A phenylalanine on a helix near the end of the target chain lay ringed by binder side chains, most of them aromatic or leucine. The target was a core-binding (CB) domain-containing protein from Sulfurimonas, and its partner was a 92-residue minibinder. Every structure was predicted and every binding outcome inferred from those predictions, with nothing measured.

The target sequence was: MKINDKQNELRIWIDKIGLKQKHFAELYAMDLYHDPSEDDIRIFYEKFKGHMKRNTTKIAVIERYLNFLFTLDEFKDAGYVKPKFYFNNKLSKSFIQKMSDITQDN

The binder started as: SGAEFTVEYEGKIVTARLQHIMVVNPVIPMNYRSKDDGPITVFVFDVTGVSDENVEKLKPLFLEYAKENKAAFTVDDKNRLLILIFDDKKQQ

In silico complex, binder last:
């Protein structure tokens, strides 16, 4: 899985629950730090922007953001539920690869 | 649309909640799970970013995959969706 696909998954989720990326990052910072200053939050937002832009961001970083997103009241209030089902159980790697091959080079 | 997706399956309207989003750029597969009777899993593939030519190439791939897995395949051309429906009661 490419890192920019994972970054796009997070962008889509943030949008679906009605948040702006800045507001999401501020919520994450407030959960990560005990009583953060405005400067702490601002510094974290710069880090978050970097994580969303760089191709070198590790997938685990984006997964931690997603896991936090799934705990938000905004996620639950939109009527979503925490994922219980994995794509790999129903969608084979071969099928996903064939779909990708058709849409990338044709 | 919001948290839910509705689809007709075996003469019934099934309402399912969004569980997960995947990106296989430019295709966006979305996993939905039914709330009610027997577990129904719906994969909605948003192909808005895919050319009409490539959507037509995807249809036989999806149809064959659905057949091999005892799943249903439905197309919503107007909303640019390819839809796979898995019924756990029929999976073996």
């Amino acid at each position: 899985m490419k890192i920019n696909d994972k970054q796009n998954e997070l962008r889509i989720w943030i949008d679906k629950i009605g948040l702006k990326q800045k507001h999401f990052a501020e919520l994450y910072a407030m959960d990560l730090y005990h009583d953060p200053s405005e400067d702490d939050i601002r510094i974290f937002y710069e880090k978050f922007k970097g994580h969303m832009k760089r191709n070198t961001t590790k997938i685990a970083v984006i997964e931690r953001y997603l896991n936090f997103l799934f705990t938000l009241d905004e996620f639950k209030d939109a009527g979503y539920v925490k994922p219980k089902f994995y794509f790999n159980n129903k969608l084979s790697k071969s099928f996903i690869q064939k779909m990708s091959d058709i849409t990338q080079d044709n | 649309s919001g948290a839910e997706f509705t689809v007709e399956y075996e003469g019934k309207i099934v309402t399912a909640r969004l569980q997960h989003i995947m990106v296989v750029n430019p295709v966006i597969p979305m996993n939905y799970r039914s709330k009610d009777d027997g577990p129904i899993t719906v994969f909605v593939f948003d192909v808005t970013g895919v050319s009409d030519e490539n959507v037509e190439k995807l249809k036989p791939l999806f149809l064959e995959y659905a057949k091999e897995n005892k799943a249903a395949f439905t197309v919503d051309d107007k909303n640019r969706l390819l839809i796979l429906i898995f019924d756990d009661k029929k999976q073996q």

That phenylalanine was the target's Phe95. With Leu91, Met99 and Ile102, it formed a hydrophobic surface covered by binder residues including Phe45, Leu58, Leu61, Phe62 and Tyr65. The binder's second strand reached another patch, around target Trp13 and Tyr80. Each binder mutant was made from, and compared with, the best design so far, the parent sequence.

As far as binding the target went, the first replacements, Pro29 to Met and Leu61 to Pro, were predicted to be beneficial. On the third strand, Pro29 had only grazed the target, whereas Met29 reached its Ile96 and Met99. In the first helix, Pro61 kept target Lys98 but gave up Phe95, Met99 and Ile102. One gain may have outweighed the other loss, and both replacements were carried forward.

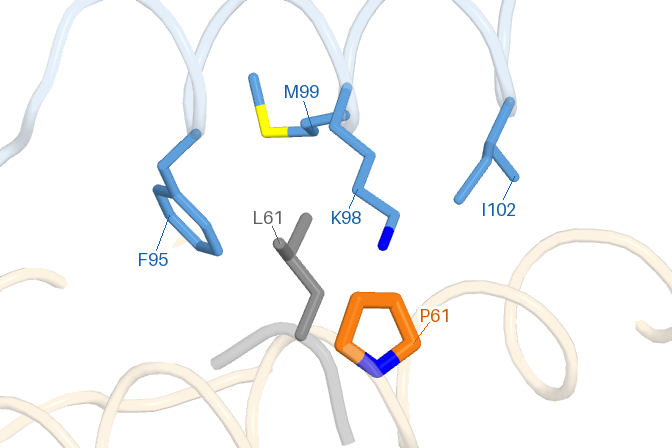
Leu61 to Pro, with the old side chain gray, the new one orange, and target Phe95, Lys98, Met99 and Ile102 blue. In every panel, a dashed line is a polar contact in that particular model; the text goes by what most predictions agree on, which may be fewer bonds.

For Ile28 to Tyr, Phe43 to Ala and Lys57 to Arg, the predicted outcome was a large loss of affinity. The binder shifted, and position 28 left target Ile12 for Leu66 and Phe70. Alanine scarcely reached the target loop where Phe43 had covered Asn88, Lys90 and Leu91, while position 57 stayed peripheral. Both added bulk and a missing ring could have contributed.

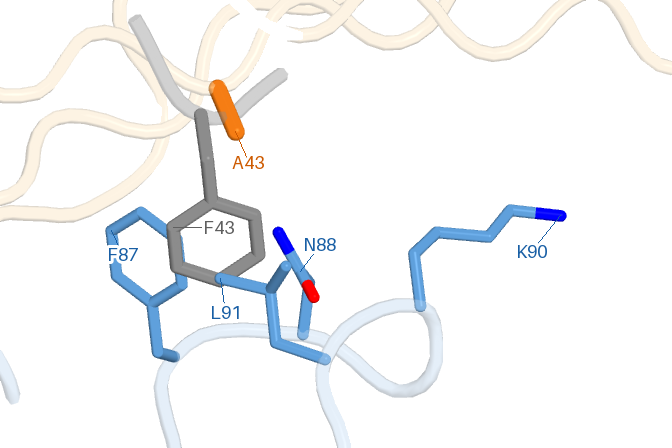
Phe43 to Ala, beside target Phe87, Asn88, Lys90 and Leu91.

The mutant carrying Asn31 to Asp underperformed the parent sequence in predicted binding. This third-strand position went from having no stable contact to hydrogen bonding with target Tyr86. However, contacts with target Gly79, Val81 and Lys16 disappeared elsewhere, perhaps costing more than the bond supplied.

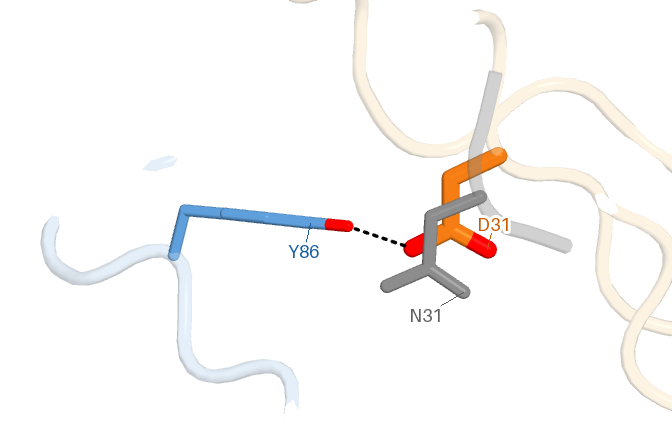
Asn31 to Asp, beside target Tyr86.

For binding, Pro61 to Leu was predicted to be beneficial. Proline had touched only target Lys98, and leucine recovered Phe95 and Met99. It probably suited this helix through both its hydrophobic reach and a backbone NH that proline lacks. This mutant became the parent sequence. It differed from the start only by Met29, which pointed to methionine as the source of the earlier gain.

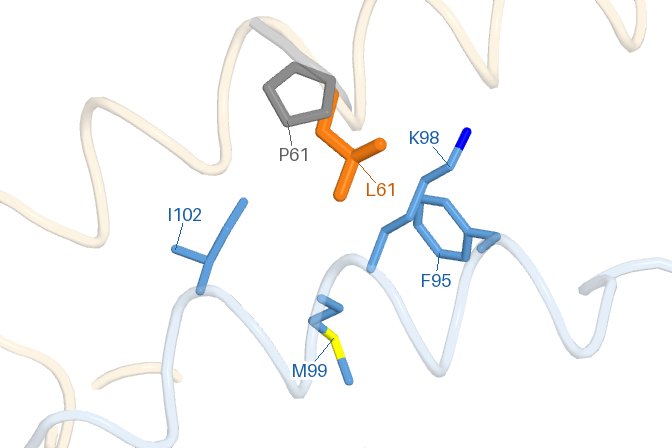
Pro61 to Leu, with target Phe95, Lys98, Met99 and Ile102.

Asn31 to Asp was then tried on this new parent sequence, and the prediction was a large loss of affinity. Asparagine already rested against target Tyr86, and aspartate added a hydrogen bond. The contacts did not explain the loss, though partly shielding a charge from water can be costly.

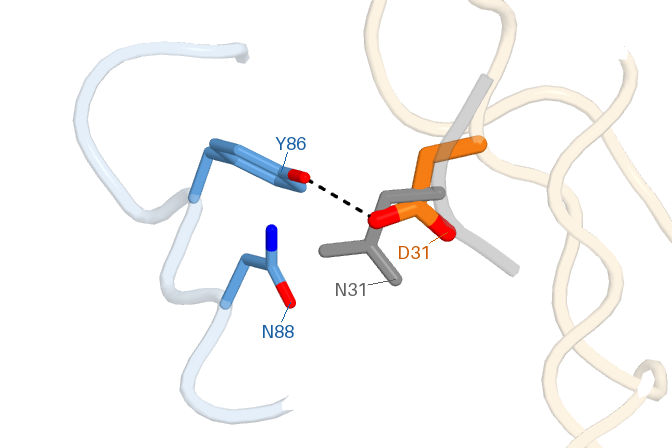
Asn31 to Asp, near target Tyr86 and Asn88.

Carrying His20 to Gly, the binder fell short of the parent sequence in modelled binding. On the second strand, histidine had brushed target Tyr86, and glycine only brushed Pro83 and Phe87. Other binder residues gained contact with Phe87, so the cost may have come from glycine loosening the strand.

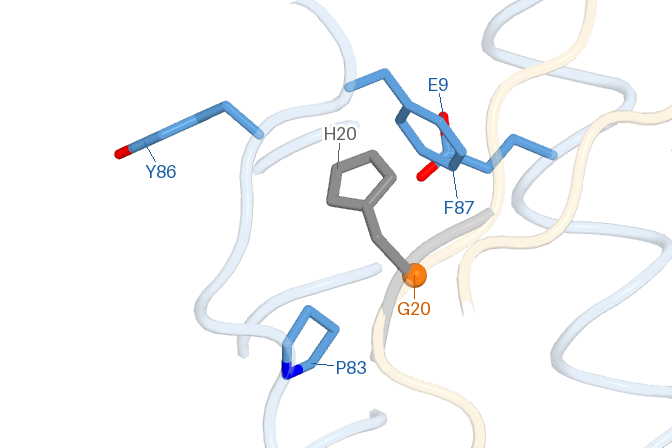
His20 to Gly, among target Glu9, Pro83, Tyr86 and Phe87.

Where binding was concerned, Pro26 to Lys with Met29 to Pro was predicted to be strongly detrimental. Loop position 26 traded packing against target Thr103 for a salt bridge to Asp105. Position 29 lost target Ile96, and binder Asn25 exchanged hydrogen bonds to Asp5, Asn8 and Gln104 for bonds to Ser100. This fitted a preference for methionine over proline in the strand, although neither replacement was isolated here.

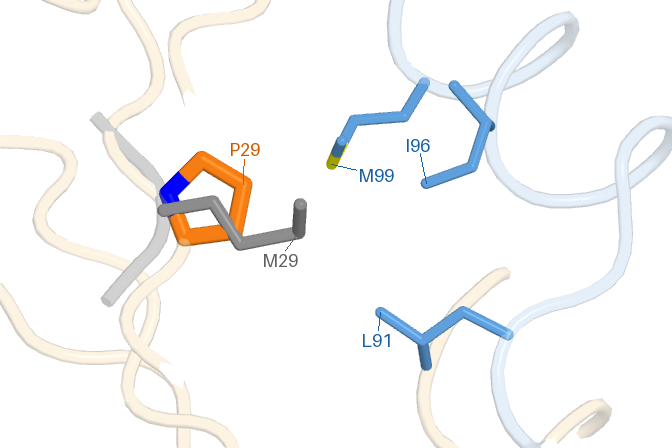
Met29 to Pro, with target Leu91, Ile96 and Met99.

With Arg17 to Pro, Lys57 to Ile and Phe62 to Tyr, the computed outcome was a loss of affinity. Proline removed a hydrogen bond to the backbone of target Gly79, while position 57 still met Ile102. Tyr62 kept target Phe95 but lost Met99, as did binder Leu61. A proline in a strand and a hydroxyl in a hydrophobic cluster were both plausible liabilities.

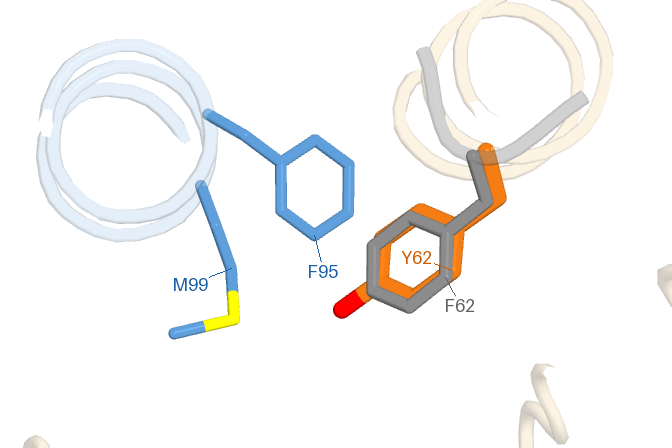
Phe62 to Tyr, beside target Phe95 and Met99.

The mutant carrying Pro26 to Lys, Asn31 to Asp and Lys35 to Ile outperformed the parent sequence in predicted binding. Position 26 let go of target Thr103, Asp31 again bonded to Tyr86, and loop position 35 had no lasting contact before or after. Binder Gln19 gained target Tyr86, and binder Asn25 bonded to Lys2. Since Asp31 alone had twice been unfavorable, its bond was an unlikely explanation, and no single replacement could take the credit. All three were carried forward.

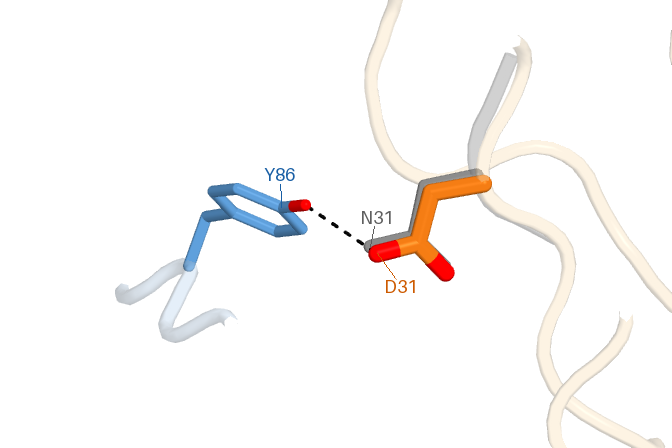
Asn31 to Asp, next to target Tyr86.

In terms of binding, His20 to Glu was predicted to be highly detrimental. Histidine now lay against target Tyr86, whereas glutamate bonded to that residue's backbone and touched Phe87. Binder Gln19 and Asp31 both lost Tyr86, suggesting that another negative charge disturbed the group around that ring.

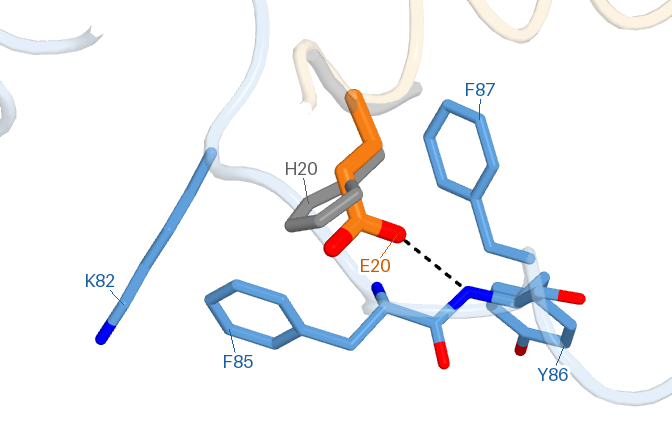
His20 to Glu, among target Lys82, Phe85, Tyr86 and Phe87.

Next came Leu18 to Lys, Val24 to Pro and Phe45 to Met, with a steep predicted loss of affinity. The binder moved, position 18 left target Trp13 and Tyr80, and position 24 left Met99 and Ser100. On the fourth strand, Met45 retained target Met99 but lost Leu91 and Phe95. Hydrophobic packing had thinned in three places, so the blame could not be divided.

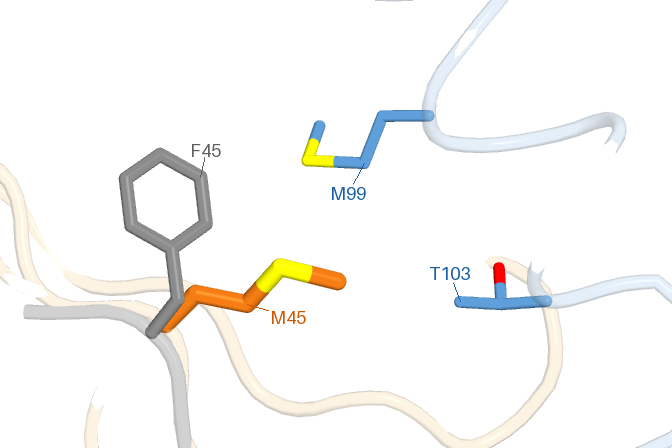
Phe45 to Met, near target Met99 and Thr103, with the old binder laid onto the new pose.

With His20 to Ile and Val24 to Lys, the binder was expected to bind far less well than the parent sequence. Ile20 still touched target Tyr86, but Lys24 kept only Ser100 and lost Met99. The binder also shifted, shedding contacts with target Trp13 and Tyr80. A charge may have suited the methionine surface poorly, though losing histidine could also have mattered.

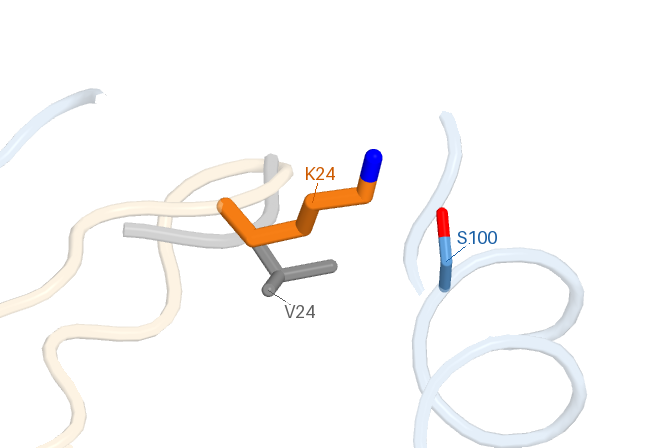
Val24 to Lys, beside target Ser100, with the old binder overlaid on the new pose.

As for binding the target, Phe43 to His was computed to be detrimental. This fourth-strand position held on to target Lys90 and Leu91 but lost Asn88. The smaller, more polar ring probably covered that loop less effectively.

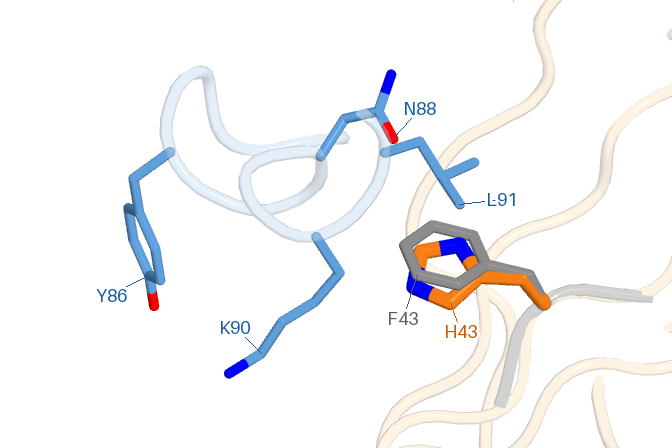
Phe43 to His, with target Tyr86, Asn88, Lys90 and Leu91.

For Arg17 to Lys with Leu18 to Gln, the prediction was a large drop in affinity. Lysine preserved the charge but lost the hydrogen bond to target Gly79. Glutamine kept target Tyr80 but lost Trp13. Arginine's reach, leucine's nonpolar surface, or both may have secured this part of the strand.

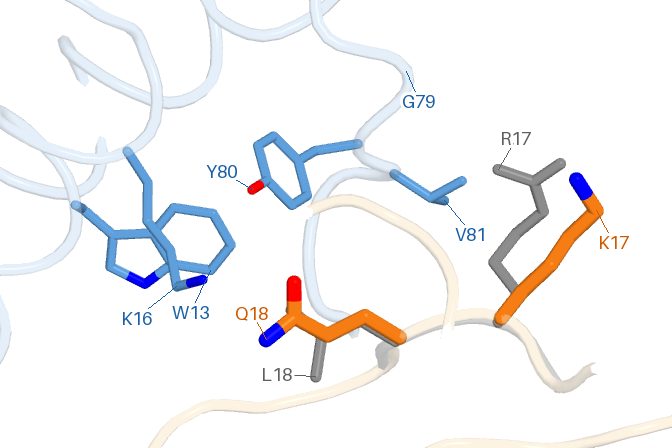
Arg17 to Lys and Leu18 to Gln, among target Trp13, Lys16, Gly79, Tyr80 and Val81.

The mutant carrying His20 to Phe fell far below the parent sequence in predicted binding. Both rings rested on target Tyr86, and no contact was lost elsewhere, so the contacts left this unexplained. Taken with glycine and glutamate, it suggested that histidine's particular size and polarity mattered.

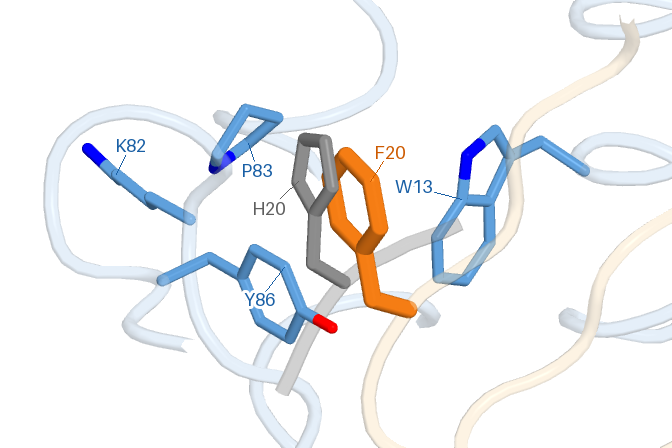
His20 to Phe, near target Trp13, Lys82, Pro83 and Tyr86.

As far as binding went, Leu18 to Gln, His20 to Gln and Tyr65 to His were together predicted to be very detrimental. Gln18 again lost target Trp13, and position 20 moved from Tyr86 to Pro83 and Phe85. In the first helix, His65 kept its packing and its bond to the backbone of target Lys90, but lost the bond to Ser92, perhaps for lack of reach. Any of these could have contributed.

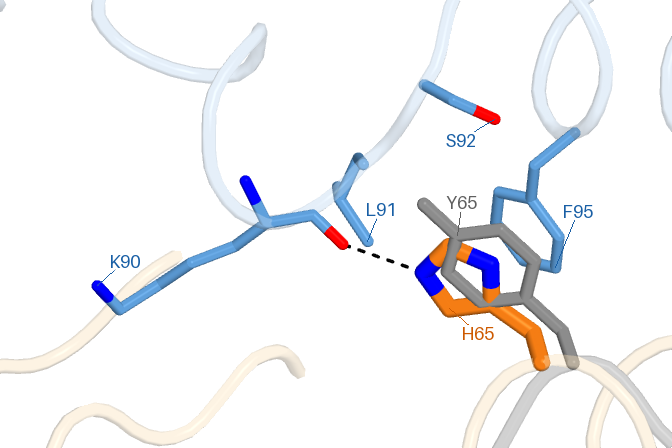
Tyr65 to His, with target Lys90, Leu91, Ser92 and Phe95.

For Met22 to Ala, the modelled outcome was a large loss of affinity. Methionine had extended from the second strand to target Ile96. Alanine met Tyr86 instead as the binder settled differently, and binder Leu18 lost target Trp13. The long side chain seemed to have helped set the binder's orientation.

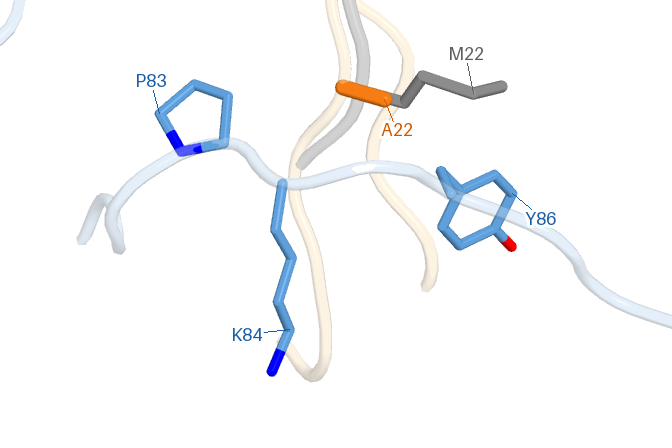
Met22 to Ala, near target Pro83, Lys84 and Tyr86, with the old binder superimposed on the new pose.

The best design overall therefore carried Pro26 to Lys, Pro29 to Met, Asn31 to Asp and Lys35 to Ile, with Leu61 restored. It was predicted to bind far better than the start, through a confidently modelled interface.

Its sequence was: SGAEFTVEYEGKIVTARLQHIMVVNKVIMMDYRSIDDGPITVFVFDVTGVSDENVEKLKPLFLEYAKENKAAFTVDDKNRLLILIFDDKKQQ

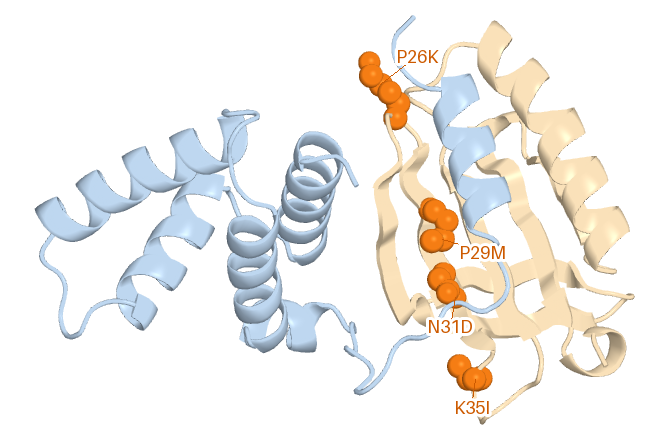
The whole final complex, with the target pale blue, the binder pale orange, and side chains that differ from the start as orange spheres.

So what did this target want from a binder? The predictions favored broad hydrophobic cover over its Leu91, Phe95, Met99 and Ile102, supplied by binder Phe43, Phe45, Leu58, Leu61, Phe62 and Tyr65, the last also bonding to the target backbone. The cleanest comparisons supported histidine at binder position 20, methionine at 22 and 29, phenylalanine at 43 and leucine at 61. Combined replacements suggested, less directly, keeping binder Arg17 for target Gly79, Leu18 for Trp13, Val24 for Met99 and Ile28 for Ile12.

The predictions generally went against proline in the contacting strands and helix, and against smaller or more polar side chains at the hydrophobic contacts. An added hydrogen bond or salt bridge did not ensure better predicted binding, and binder Asp31 was favored only in the company of Lys26 and Ile35.